# A nanobody against a winged helix-turn-helix protein

Let's begin with an aspartate. It sits on a helix of our target, a winged helix-turn-helix domain-containing protein from Enterobacterales, and the nanobody's CDR2 loop surrounds it with hydrogen bonds. Everything we are about to see, structures and changes in binding alike, comes from computation rather than measurement.

Here is the target: MHKHYIINNIVEFHPAASTLRDINNPDRVVVLNSPAGRCLLLLIDRAGSIVTQQEFLDIVWQSRGMLVSSNTYYQNISILRKGLKKIGFETDPIVTIPRIGLTLASDTQITVRESGNDSNLLIVFY

And here is our starting nanobody: QVQLVETGGGLVQTGGSLRLSCKASGRTSSLLVMGWFRQAPGKERDFVAKISLILGGTTYADSVKGRFTISRDNASNMVYLLMNNLKPEDTAVYYCAASERARLGTGRGDYADYWGQGTQVTVSS

We number each chain sequentially, without an antibody scheme, which makes that aspartate D45. The binder meets it with S52 and the backbones of L55, G56 and G57. Nearby, binder L32 and I54 cover a hydrophobic patch around target Y5, while CDR3 pairs backbone to backbone with the target strand at I110. We compare each mutant with the best design so far, which we call the parent sequence.

## The strand surface and the loop after the helix

We start in CDR1 with L32→M, which scores level with the parent sequence. Methionine lies against target Y5, I110, T111 and V112, just as leucine does, and binder S29 picks up a contact with target E114. One greasy side chain apparently stands in for another of similar size. We keep leucine.

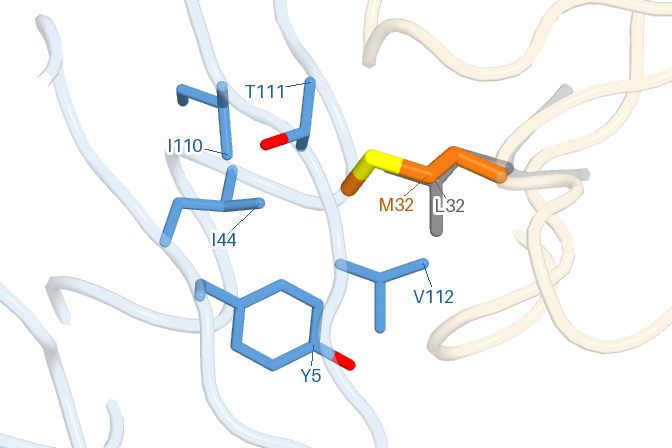
L32→M beside target Y5, I44, I110, T111 and V112, with the old side chain gray, the new one orange and target residues blue. The close-ups each come from a single predicted structure, whose polar contacts are dashed; the description keeps to bonds found in a majority of the models.

Next come two substitutions together, K50→R in CDR2 and R101→Q in CDR3, and this mutant is a better predicted binder. R50 keeps lysine's hydrogen bond to the backbone of target A47. Q101 gives up arginine's hydrogen bond to target Q109 and only grazes that strand. These contacts don't explain the gain, and we cannot credit either substitution alone. Both go forward.

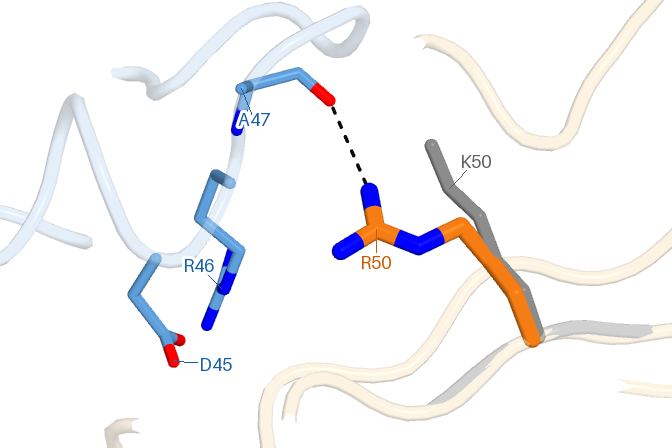
K50→R beside target D45, R46 and A47.

Further along CDR3, R103→F scores above its parent sequence. The arginine, well connected in the starting design, by now only brushes target A47. Phenylalanine rests against target A47, G48 and T108, and binder Q101 gains a hydrogen bond to target Q109. A flat ring plausibly suits a surface made of such small residues. We keep F103.

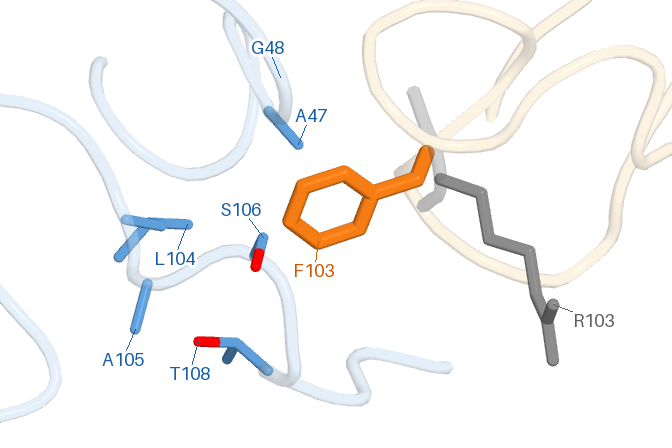
R103→F among target A47, G48, L104, A105, S106 and T108.

## The rim of the interface

The mutant D110→L, also in CDR3, is a poorer predicted binder. Neither side chain holds a steady contact with the target, yet the hydrogen bond from binder Q101 to target Q109 disappears. Perhaps the aspartate helps set the loop's shape. It stays.

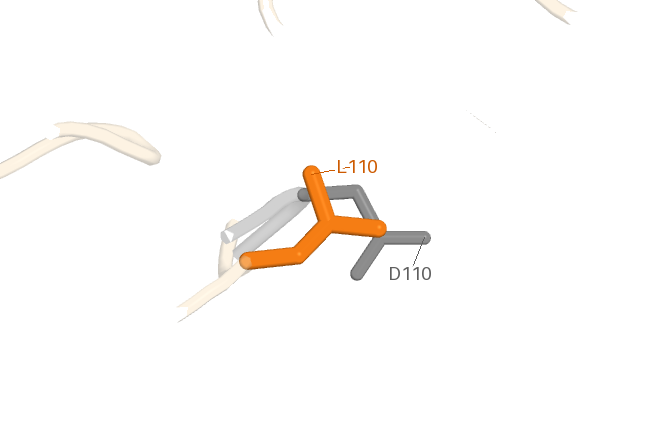
D110→L, with no target residue close enough to draw.

Now pair D110→L with T59→K in CDR2, and the mutant scores far below the parent sequence. Threonine's hydrogen bond to target S49 gives way to one from lysine to the backbone of target G48. Binder L110 still has no steady partner, and Q101 loses its bonds to both target Q109 and the I110 backbone. Since D110→L alone costs less, the long, charged lysine probably adds to the damage. We take neither.

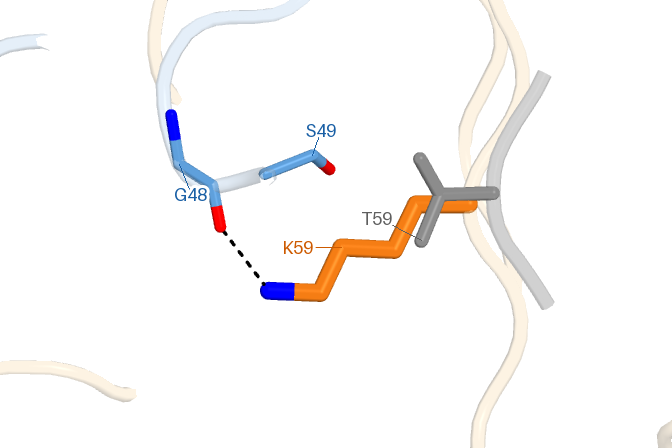
T59→K beside target G48 and S49.

Back in CDR3, T106→P is inferior by the score. Threonine leans on target G48, and proline lets that contact go. Binder F103 also slips off target T108, Q101 loses its bond to target Q109, and R50 trades a bond to the target's D45 backbone for one to S49. Proline restricts the backbone, so it may be shifting its neighbours. We stay with threonine.

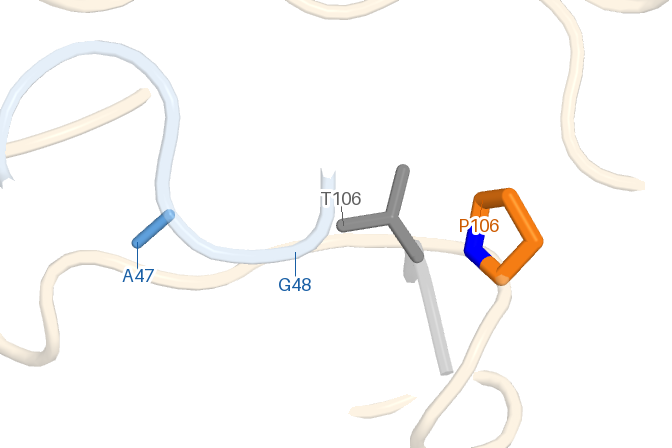
T106→P beside target A47 and G48.

## The hydrophobic patch

We return to CDR1 for L32→N, which is expected to be a much weaker binder. Leucine covers target Y5, I110, T111 and V112, but the mutant cannot be placed reliably, so we have no new contacts to read. Because methionine is tolerated here, the likely problem is a shorter, polar amide against a largely nonpolar surface. Leucine remains.

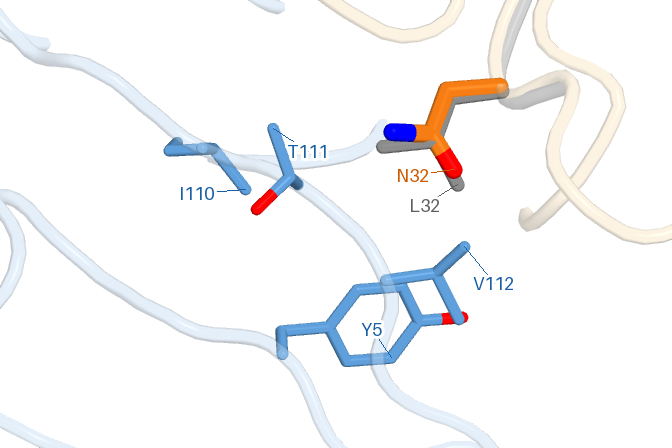
L32→N, laid onto the parent sequence's pose, with target Y5, I110, T111 and V112.

In CDR2, I54→Y scores far below the parent sequence. Isoleucine nestles among target Y5, L41 and I44, where strand meets helix. With tyrosine, no trustworthy arrangement of the complex emerges. We can only suspect that the ring is too large for this niche, and we keep isoleucine.

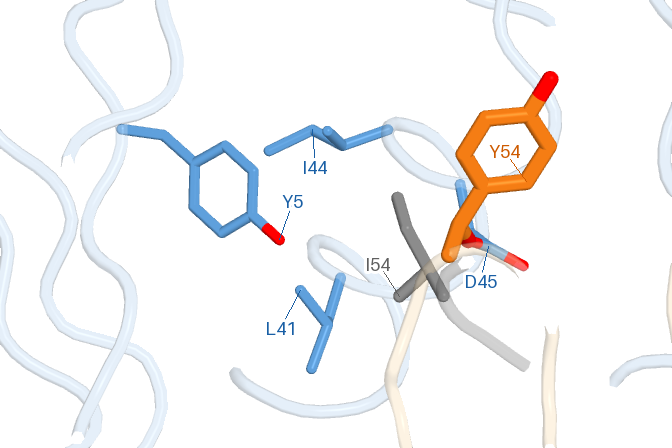
I54→Y among target Y5, L41, I44 and D45.

Next door, L55→I is a far poorer predicted binder. Leucine presses against target L41 and D45 while its backbone bonds to D45; the mutant's position on the target is uncertain. Isoleucine has the same atoms but branches closer to the backbone, which may disturb the turn around the aspartate. We set it aside.

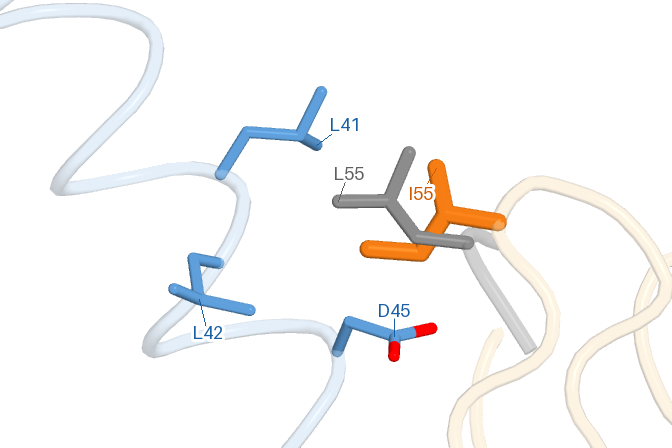
L55→I beside target L41, L42 and D45.

## CDR1 and the strand edge

The mutant combining S29→V in CDR1 with Q101→N in CDR3 is expected to be a weaker binder. Serine hydrogen-bonds to target E114 and, through its backbone, to K3, whereas valine simply rests on E114. Glutamine bonds to target Q109 and the I110 backbone and lies against T111, whereas the shorter asparagine only skims that stretch. Binder R50 also loses its bond to the target's D45 backbone. Either substitution could be responsible, and neither is kept.

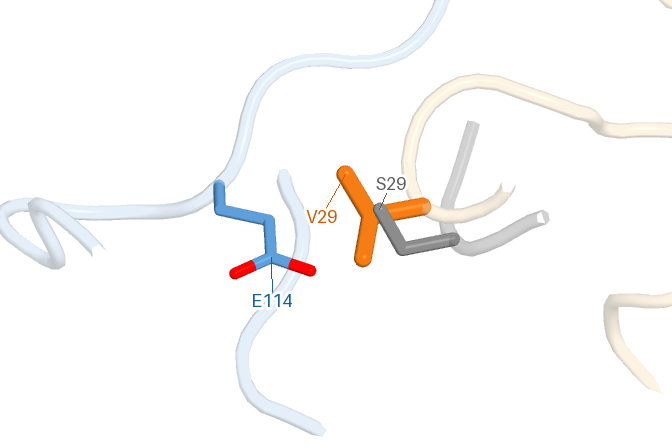
S29→V beside target E114.

Then we have V33→A in CDR1, which is superior by the score. Neither residue touches the target steadily, and the only contact change is that binder R50 loses its bond to the backbone of target A47. The contacts leave this gain unexplained, although a smaller side chain might let the binder's loops settle differently. A33 joins the parent sequence.

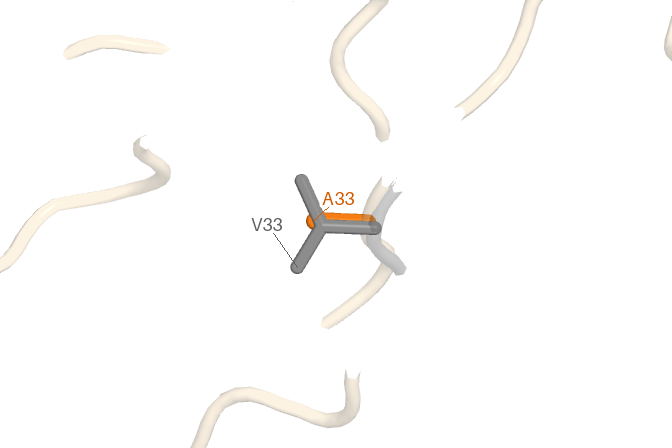
V33→A, with no target residue near enough to show.

## Around the helix and its neighbouring loops

In CDR2, S52→Y is far inferior by the score. Serine tucks against target D45 and hydrogen-bonds to it, while the tyrosine mutant yields no dependable model of the complex. Both have a hydroxyl, but tyrosine carries it beyond a bulky ring that probably has no room here. Serine stays.

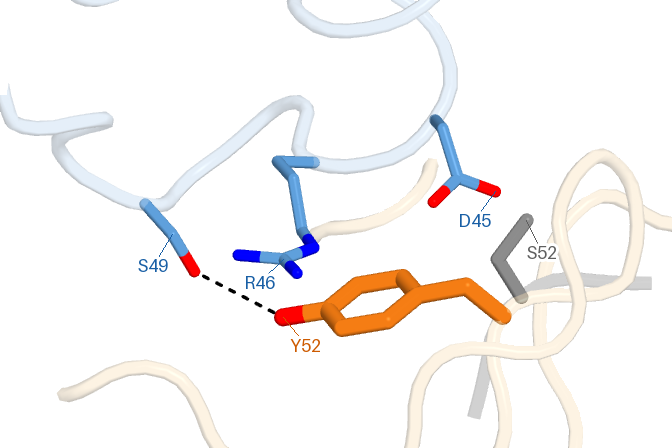
S52→Y beside target D45, R46 and S49.

Along the same loop, I54→L is a much poorer predicted binder. In the current parent sequence, isoleucine lies against target Y5, and leucine does too, so the contacts don't account for the drop. Taken with the tyrosine mutant, it suggests that isoleucine's particular shape matters, and we retain it.

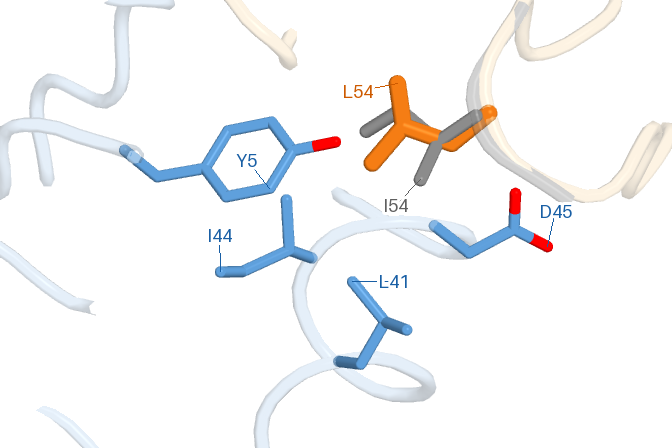
I54→L among target Y5, L41, I44 and D45.

Over in CDR3, F103→I scores below the parent sequence. The ring now spans target A47, G48, S106 and T108. Isoleucine reaches only A47, and binder T106 loses its contact with target G48. Being hydrophobic seems insufficient without the breadth to bridge both target loops. We keep phenylalanine.

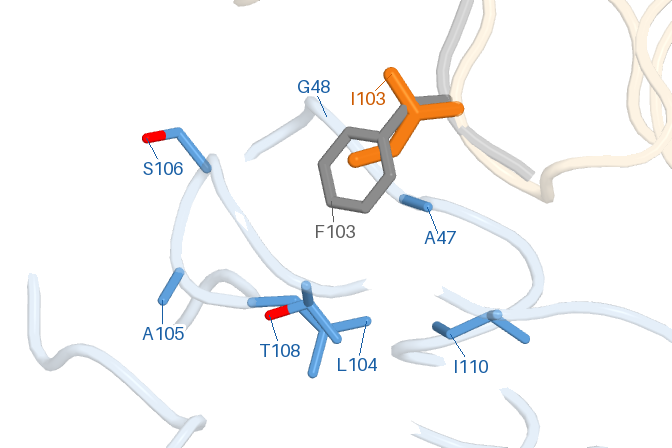
F103→I among target A47, G48, S106, T108 and their neighbours.

At the CDR2 turn, G56→V is expected to be a far weaker binder. Glycine's backbone hydrogen-bonds to target D45, and with valine we cannot say where the nanobody sits. Glycine permits backbone angles that valine resists, so the turn may need its flexibility or its small size. Glycine stays.

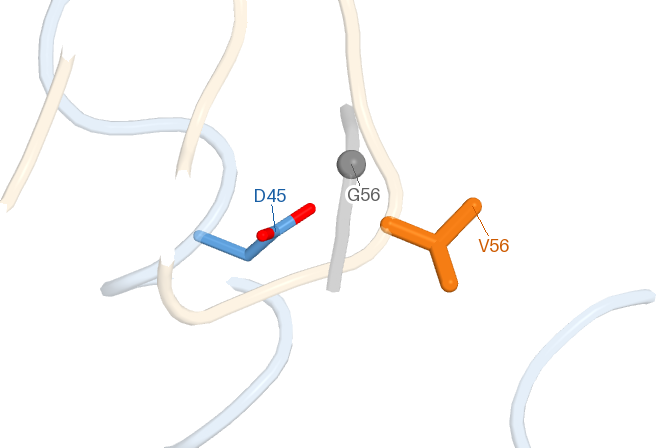
G56→V, laid onto the parent sequence's pose, with target D45.

## The whole interface

Our best design carries V33→A, K50→R, R101→Q and R103→F. It is a far better predicted binder than the starting nanobody, and its interface is modelled with confidence.

Here is its sequence: QVQLVETGGGLVQTGGSLRLSCKASGRTSSLLAMGWFRQAPGKERDFVARISLILGGTTYADSVKGRFTISRDNASNMVYLLMNNLKPEDTAVYYCAASEQAFLGTGRGDYADYWGQGTQVTVSS

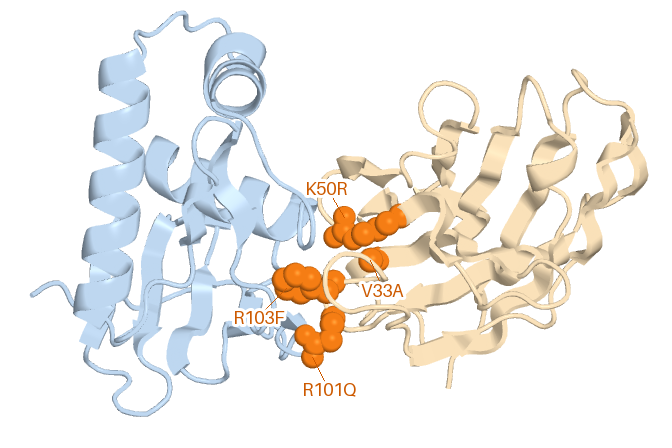
The final complex, with the target pale blue, the binder pale orange and side chains that differ from the start as orange spheres.

So what does this target want? Around target D45, the predictions favor a compact CDR2 turn, with a small serine at binder position 52, glycine at 56, and backbone hydrogen bonds from L55, G56 and G57. Over the patch around target Y5, L41 and V112, they favor aliphatic side chains of particular shapes: leucine or methionine at binder position 32, isoleucine at 54 and leucine at 55.

In CDR3, they favor an aromatic ring at 103 bridging the target loops, threonine at 106 against target G48, and Q101 and A102 bonding along the target strand. Binder R50 and Q101 are supported as a pair, and alanine is preferred to valine at 33 without any steady target contact.

Finally, the predictions argue against bulky residues in the CDR2 turn, a polar amide at 32, proline at 106, leucine at 110 and probably lysine at 59. At positions 54 and 55, even exchanging leucine and isoleucine carries a large predicted cost.